Researcher: The target is an AhpD family alkylhydroperoxidase from Actinomycetes, with this sequence: MARIPLDSPRGPLARTIEWAVRRRFGGHLDPVRAAGHHRGVLITGSFFELGVGRWRRLTPSIQLLAVMATAVRLGCDWCVDFGSWSARGKGVPPEKIAAVPRWRDSDHFDDTERLVLAYAEAMTDTPVTVTDEMVAGLRRVFTDAQLVELTTLIAVENMRARTNHALGITSQGFDAACALPASPPSER

The starting design is an 88-residue minibinder: HEEKVDALAEAFMPQAEDMVRIFKDRIEEGGIDANDLARDVVDTVGELAGREFSDEQRAEFVRLFRAATEDGKVREFFRYTIRLLLGL

Predicted structure:
């Protein structure tokens, strides 16, 4: 249950943002409605997310795994729902996404993907558990630009997931057929 | 000041183009009045900048917004927006 109202937006600009969101994703996004209580957060956040959407040094699959591992770890049900839906649009197999909560026990991930999943978890741990060895391993398969994008995207998902969780924003049912179980500690 | 404005505009032009395209598409769909949207945007810029803009500044913003959404003059619109944000 959301801890703040999730009202339809007011004003021409906020209504235009929700219109664009509905057109792209098939419905409103509760995190965007939550941000709508604060014009600065809504507008600067929207502008930032347009930039994030243009990041492409990593494949969509790697980006999605990084985001999903973070969301699962933080227990962001909204993030997991939305991310699972997004995976189908990007051609990522549903069984691969479903395996993310227990990726260590799964054979769905290659060595590079396992490094990404482990890194996302380590960055998300409190306190952070990233090691020199872990980063050295990532640098053997990623350029510095790719590593910056990976690291920053995981940090962005931490922000999204922690905000959503704190405000009580839960699944909207974007991907009811592929919903992942929450893992302690786990989301977006 | 012009070099700083140019550098900022160039750095964020892709995002500006994305935003203007969204505004253009919404206006063309007929769901919102172009001047109402432009005025809400400049009010938002004022709020972010901590400033009230003059009637002349607001009118120029609306004109440039219309040129961007109707005629594709995104760079001129975005440069002016940066100037307003920076108080130039």
């Amino acid at each position: 249950m959301a801890r703040i109202p999730l009202d339809s937006p007011r004003g021409p600009l906020a209504r235009t943002i929700e219109w664009a969101v509905r057109r792209r994703f098939g419905g409103h996004l509760d995190p965007v409605r939550a941000a709508g209580h604060h014009r600065g957060v809504l507008i600067t956040g929207s502008f930032f997310e347009l930039g994030v959407g243009r990041w492409r040094r990593l494949t969509p699959s790697i980006q999605l795994l990084a985001v999903m591992a973070t969301a699962v770890r933080l227990g962001c049900d909204w993030c997991v729902d939305f991310g699972s839906w997004s995976a189908r649009g990007k051609g990522v197999p549903p069984e691969k996404i479903a395996a993310v909560p227990r990726w260590r026990d799964s054979d769905h991930f290659d060595d590079t993907e396992r490094l990404v999943l482990a890194y996302a978890e380590a960055m998300t741990d409190t306190p952070v558990t990233v090691t020199d060895e872990m980063v050295a391993g990532l640098r053997r398969v990623f350029t510095d630009a790719q590593l910056v994008e990976l690291t920053t995207l995981i940090a962005v998902e931490n922000m999204r997931a922690r905000t959503n969780h704190a405000l009580g924003i839960t699944s909207q049912g974007f991907d009811a057929a592929c919903a992942l179980p929450a893992s302690p500690p786990s989301e977006r | 000041h012009e070099e700083k404005v140019d550098a900022l505009a160039e750095a964020f032009m892709p995002q500006a183009e994305d935003m203007v395209r969204i505004f253009k598409d919404r206006i063309e769909e007929g769901g919102i009045d172009a001047n109402d949207l432009a005025r809400d945007v400049v009010d938002t810029v004022g709020e972010l900048a901590g400033r009230e803009f003059s009637d002349e500044q607001r009118a120029e913003f609306v004109r440039l917004f219309r040129a961007a959404t109707e005629d594709g003059k995104v760079r001129e619109f975005f440069r002016y927006t940066i100037r307003l944000l920076l108080g130039l």

Where do they meet?

Modeller: At a mostly helical site. The target offers nonpolar surface around P12, L13, W19, I43, F47 and L50, bordered by arginines R15, R23, R39 and R54. The binder covers it mainly with helices 1 and 2. All structures and outcomes here are predictions, untested by experiment. Each variant is compared with the reference, the best design so far.

Researcher: What do H1D, R26A and E60R do to the starting design?

Modeller: Predicted affinity increases, and this variant becomes the reference. Binder positions 1 and 60 make no steady target contact. Alanine at 26 still touches target T16 and W19, while binder F23 gains T16 and binder D25 loses its salt bridge to target R23. Removing a long, positive side chain near the target's arginines may help, though the mutations cannot be credited separately.

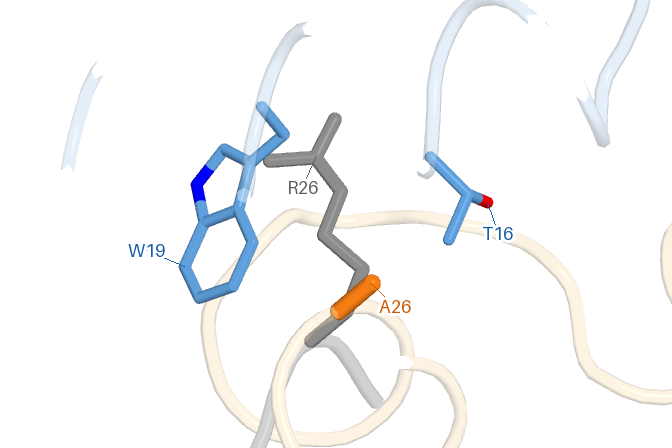
R26A beside target T16 and W19, with the old side chain gray, the new one orange and target residues blue. Only one of the repeated predictions is pictured each time, with dashes for its possible hydrogen bonds; some don't hold up in repeat predictions, and the text doesn't count them.

Researcher: How about Q15E with E29D?

Modeller: Computed binding goes down. Binder Q15 lies against target F47, L50 and G51, whereas glutamate keeps only F47. In the reference, binder E29 forms a salt bridge with target R23, which the shorter aspartate loses. Charge on a nonpolar patch and insufficient reach are both plausible costs.

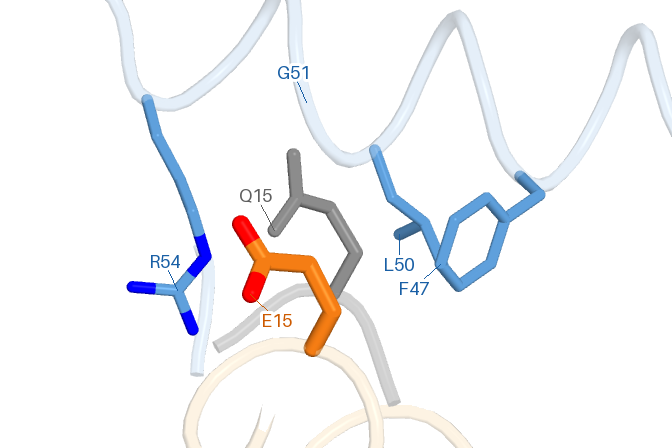
Q15E with target F47, L50, G51 and R54.

Researcher: And replacing two aspartates, with D25M and D36Y?

Modeller: That is predicted to be deleterious. Methionine keeps target W19 and adds R23, and tyrosine stays on target P12. Elsewhere, binder M19, I22 and L37 lose target S46, L50 and T16, respectively. The larger side chains may shift the fit, and both remove negative charge facing an arginine-rich site.

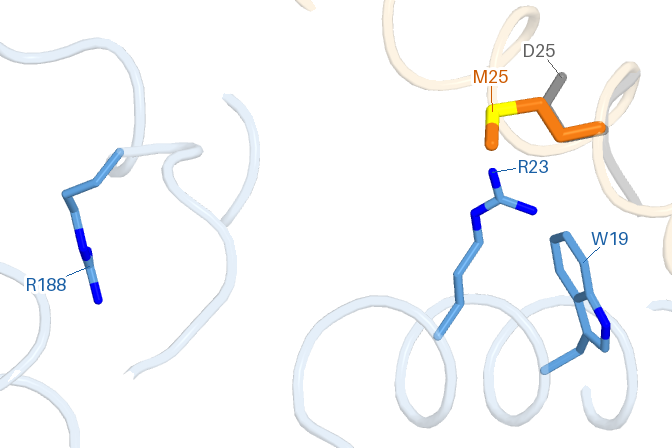
D25M near target W19 and R23.

Researcher: What happens with I22V, E29L and F78M?

Modeller: Predicted binding is reduced. Binder I22 rests against target A20 and L50, but the smaller valine only grazes T16, W19 and A20. Leucine at 29 keeps target W19 but cannot pair with R23, and methionine at 78 loses the phenylalanine's contact with target F47. Any of these losses could contribute.

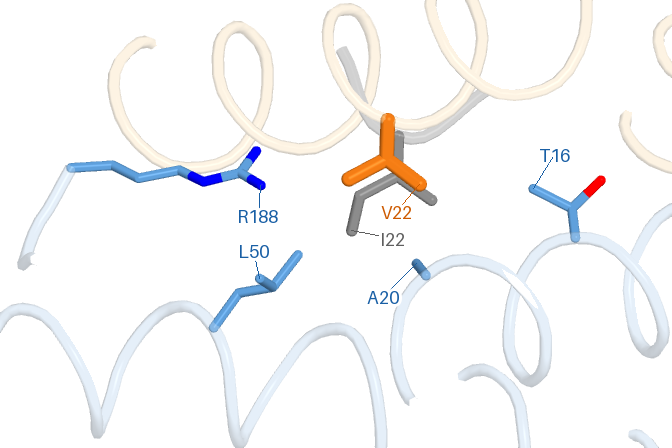
I22V among target T16, A20 and L50.

Researcher: What about A9D and E17I, both in helix 1?

Modeller: Predicted affinity increases, so both are carried into the new reference. Neither position steadily touches the target before or after, and the contacts do not explain the gain.

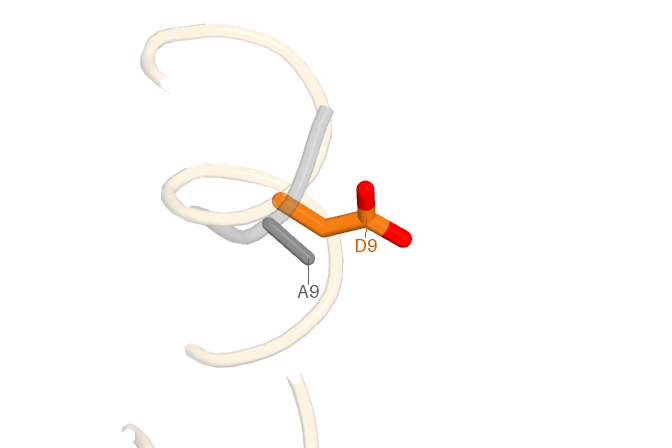
A9D, with no target residue close enough to be drawn.

Researcher: Suppose the binder takes F23W, A26E and F78W.

Modeller: Computed binding goes down sharply. Binder F23 touches target L13 and T16, while tryptophan keeps only L13. Glutamate at 26 retains target T16 and W19, and tryptophan at 78 retains F47, but binder Q15 loses target L50. Every side chain grows, so crowding is a possible cause.

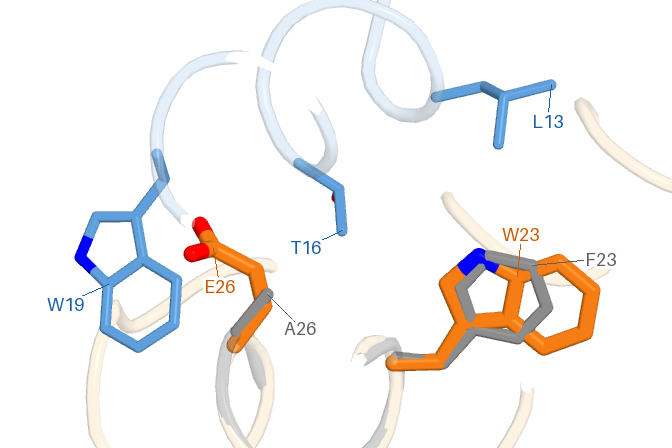
A26E and F23W with target L13, T16 and W19.

Researcher: How do P14W and D25W fare?

Modeller: The pair is predicted to be deleterious. The tryptophans meet the same target residues as their predecessors, R54 for position 14 and W19 for 25, so their bulk finds no new partner. Binder I22 loses target A20, and binder R21 comes close to target R54, where like charges may repel.

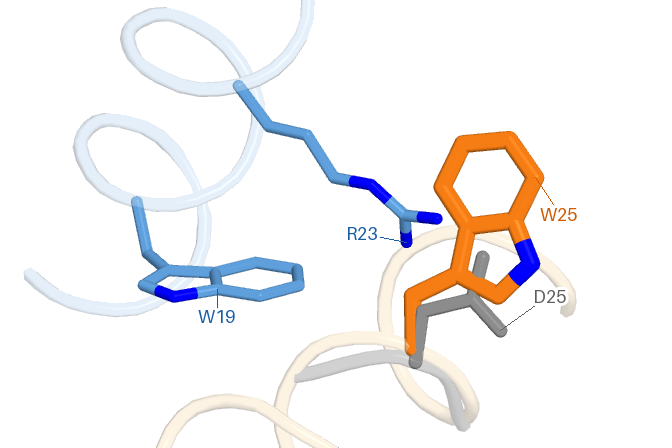
D25W beside target W19 and R23.

Researcher: And D36V with L48W, in helix 2?

Modeller: Predicted affinity decreases greatly. Valine keeps target P12, and tryptophan adds target I43 to the leucine's contact with T44. Over in helix 1, however, binder Q15, M19 and I22 lose target L50, S46 and A20, respectively. The large ring may wedge that helix away from the surface.

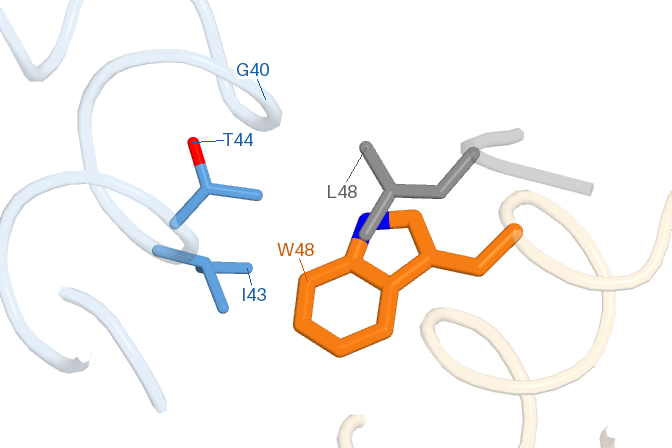
L48W with target G40, I43 and T44.

Researcher: What comes of A26L and D40E?

Modeller: Predicted binding is much reduced, with no reliable placement of the binder, so the new contacts are unknown. In the reference, binder D40 hydrogen-bonds to the backbone of target L13 and forms a salt bridge with R39. An extra methylene could upset that geometry, and leucine at 26 could crowd target T16 and W19.

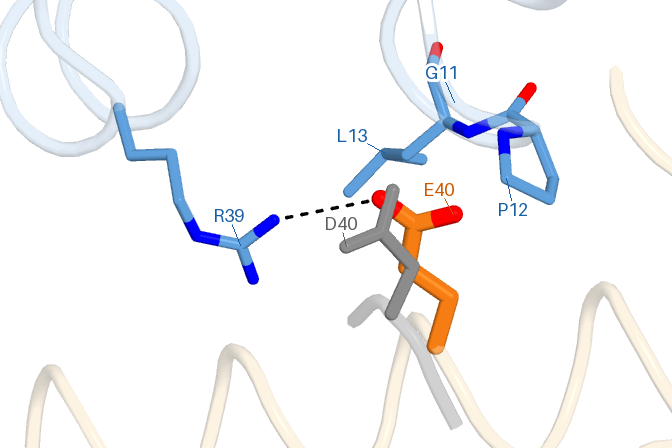
D40E near target G11, P12, L13 and R39.

Researcher: What if arginines go in, as Q15R and L37R?

Modeller: They are predicted to be strongly deleterious, and the bound arrangement is too uncertain to read. Binder Q15 normally covers target F47, L50 and G51, and binder L37 covers P12, L13 and T16. Long, positive side chains probably suit these largely nonpolar patches poorly, especially with target arginines nearby.

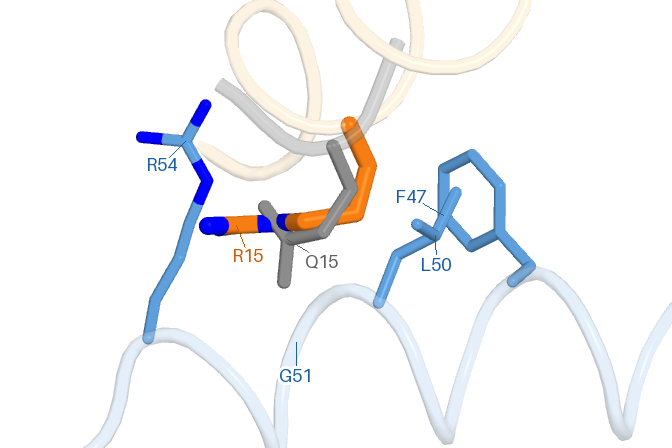
Q15R near target F47, L50, G51 and R54.

Researcher: How does the combination of A16P, A26F and G30K do?

Modeller: Computed binding goes down a long way. Proline sits more firmly against target F47 than alanine does, but it lacks the amide hydrogen that a helix needs. Phenylalanine keeps target T16 and W19, lysine loses the glycine's slight contact with W19, and binder I22 leaves target L50. Helix distortion, crowding or the added charge could be responsible.

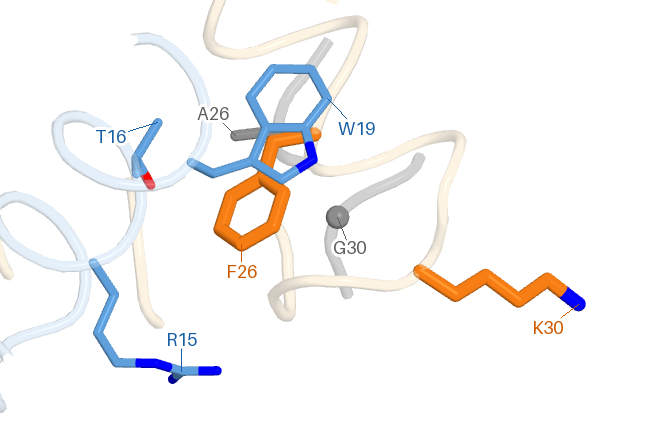
A26F and G30K with target R15, T16 and W19.

Researcher: What about F12Y and I32E?

Modeller: Predicted binding is improved, and this variant takes over as the reference. Tyrosine preserves the aromatic contact with target F47. In the binder's loop, I32 simply leans on target R15, whereas glutamate forms a salt bridge with it and touches P12. Binder L48 also gains target G40. The charge pair is a likely contributor, although the tyrosine may share the credit.

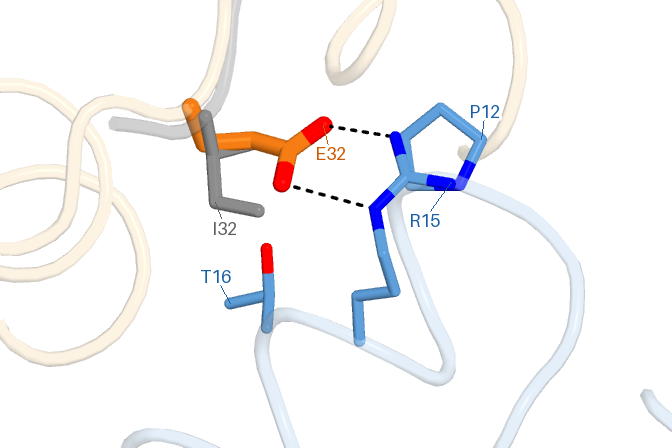
I32E with target P12, R15 and T16.

Researcher: And L37Q with D40N?

Modeller: Predicted affinity decreases steeply. Glutamine gains hydrogen bonds to target T16 and the P12 backbone, but gives up the leucine's contact with L13. Asparagine stays against target P12 and L13, yet loses the aspartate's hydrogen bonds to L13 and R39, along with the R39 salt bridge. The new polar bonds apparently cannot replace the charged anchor and its nonpolar neighbour.

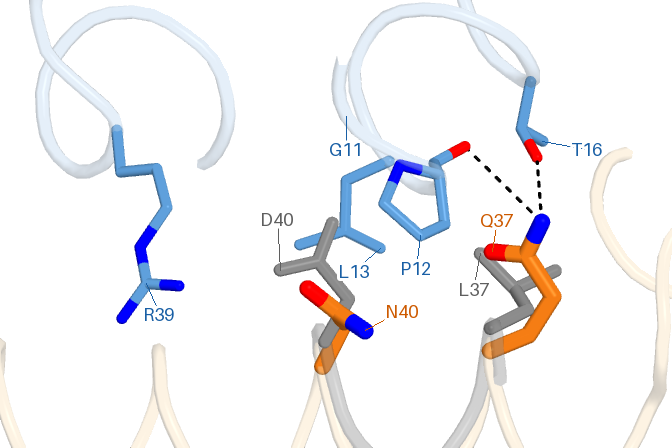
D40N and L37Q with target G11, P12, L13, T16 and R39.

Researcher: What do D18Q and M19F do?

Modeller: Together they are predicted to be deleterious. Phenylalanine keeps the methionine's contacts with target S46, F47 and L50 and adds I43. Glutamine keeps target L50 but loses the aspartate's salt bridge to R54. That loss may outweigh the extra packing, or the rigid ring may fit less well.

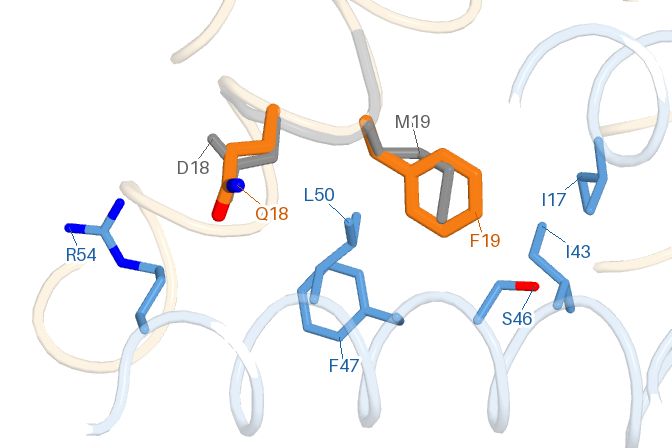
M19F and D18Q with target I43, S46, F47, L50 and R54.

Researcher: Take D18L, D36I and T44Q.

Modeller: Computed binding goes down. Leucine touches target R54 without the salt bridge and loses L50. Isoleucine presses closer to target P12. Glutamine retains the threonine's contacts with target L13, R39 and I43, but not its hydrogen bond to R39. Nonpolar contact seems a poor substitute for these bonds to arginines.

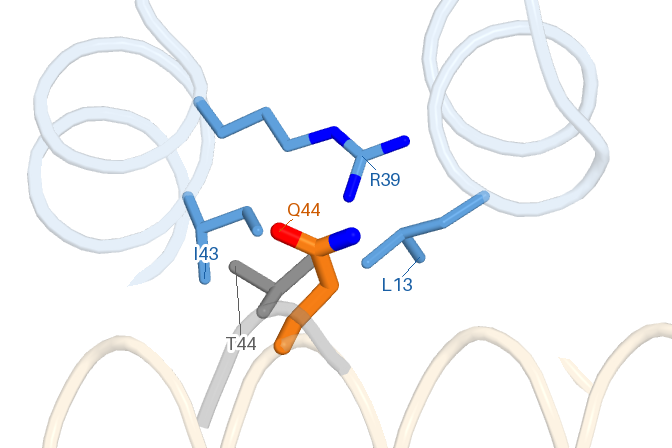
T44Q with target L13, R39 and I43.

Researcher: How about P14E and E32W?

Modeller: Predicted binding is greatly reduced. Glutamate at 14 adds a salt bridge to target R54. Tryptophan spreads over target P12, R15, T16 and W19, hydrogen-bonding to T16 and the P12 backbone. Against that, the R15 salt bridge disappears and binder F23 loses target T16. These losses, or removing a proline that may shape helix 1, could matter, but the contacts do not readily explain so large a drop.

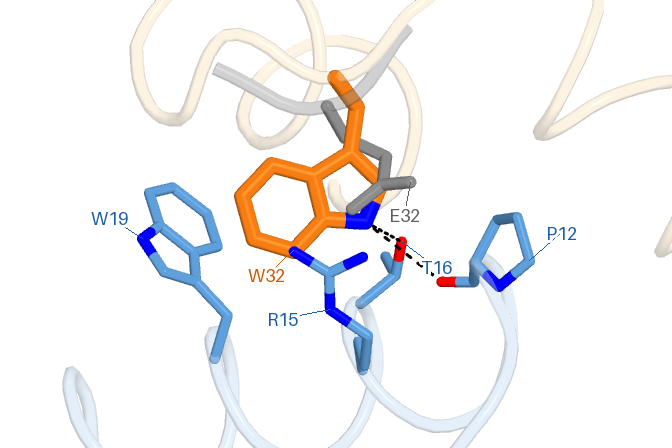
E32W with target P12, R15, T16 and W19.

Researcher: And E29L with G30W?

Modeller: Predicted affinity decreases. Tryptophan lies against target R15 and W19, where glycine only brushes W19. Leucine keeps W19 but loses the salt bridge to target R23. Every variant that breaks this bridge by replacing E29 scores worse in the predictions, which suggests it matters, though other mutations always accompany the change.

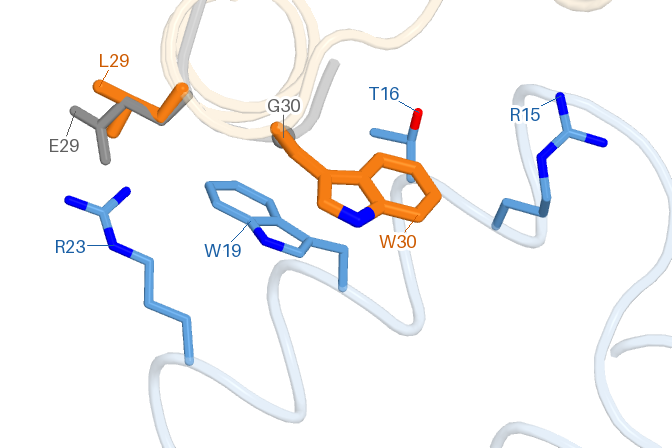
E29L and G30W with target R15, T16, W19 and R23.

Researcher: Which design is best overall?

Modeller: The reference reached with F12Y and I32E, which also carries H1D, A9D, E17I, R26A and E60R. Its predicted binding is much improved over the start, and its interface is modelled with confidence. Its sequence is: DEEKVDALDEAYMPQAIDMVRIFKDAIEEGGEDANDLARDVVDTVGELAGREFSDEQRARFVRLFRAATEDGKVREFFRYTIRLLLGL

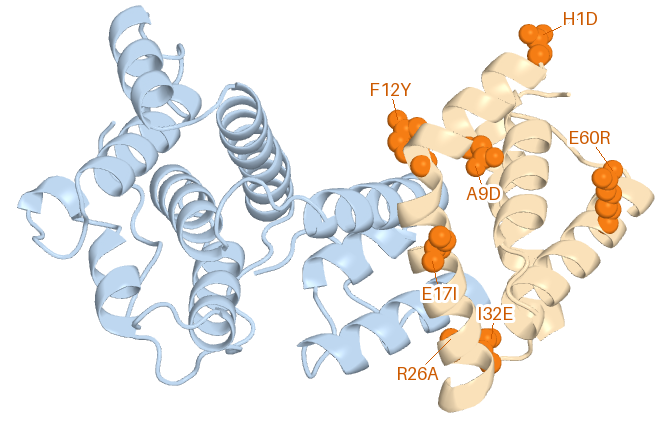
The final complex, with the target pale blue, the binder pale orange and side chains that differ from the start as orange spheres.

Researcher: So what does this target want from a binder?

Modeller: The predictions favor a snug nonpolar centre ringed by acidic side chains. Since the mutations come in groups, each positional preference is an inference.

In the centre, binder M19 and I22 supply medium-sized hydrophobic groups around target L50, and Y12, the neutral Q15 and F78 surround target F47. Binder F23 and L37 cover target L13 and T16, and a small alanine suits position 26 against target W19.

Around the edge, binder D18 pairs with target R54, E29 with R23, E32 with R15, and D40 and E47 with R39, which also hydrogen-bonds to binder T44. Length appears to matter alongside charge, with aspartate favored at 40 and glutamate at 29.

The predictions argue against giving up those salt bridges, putting charge at binder position 15, making 37 polar, or placing proline at 16. They also disfavor added bulk at 23, 25, 26 and 48, and tryptophan generally, even where it touches more of the target.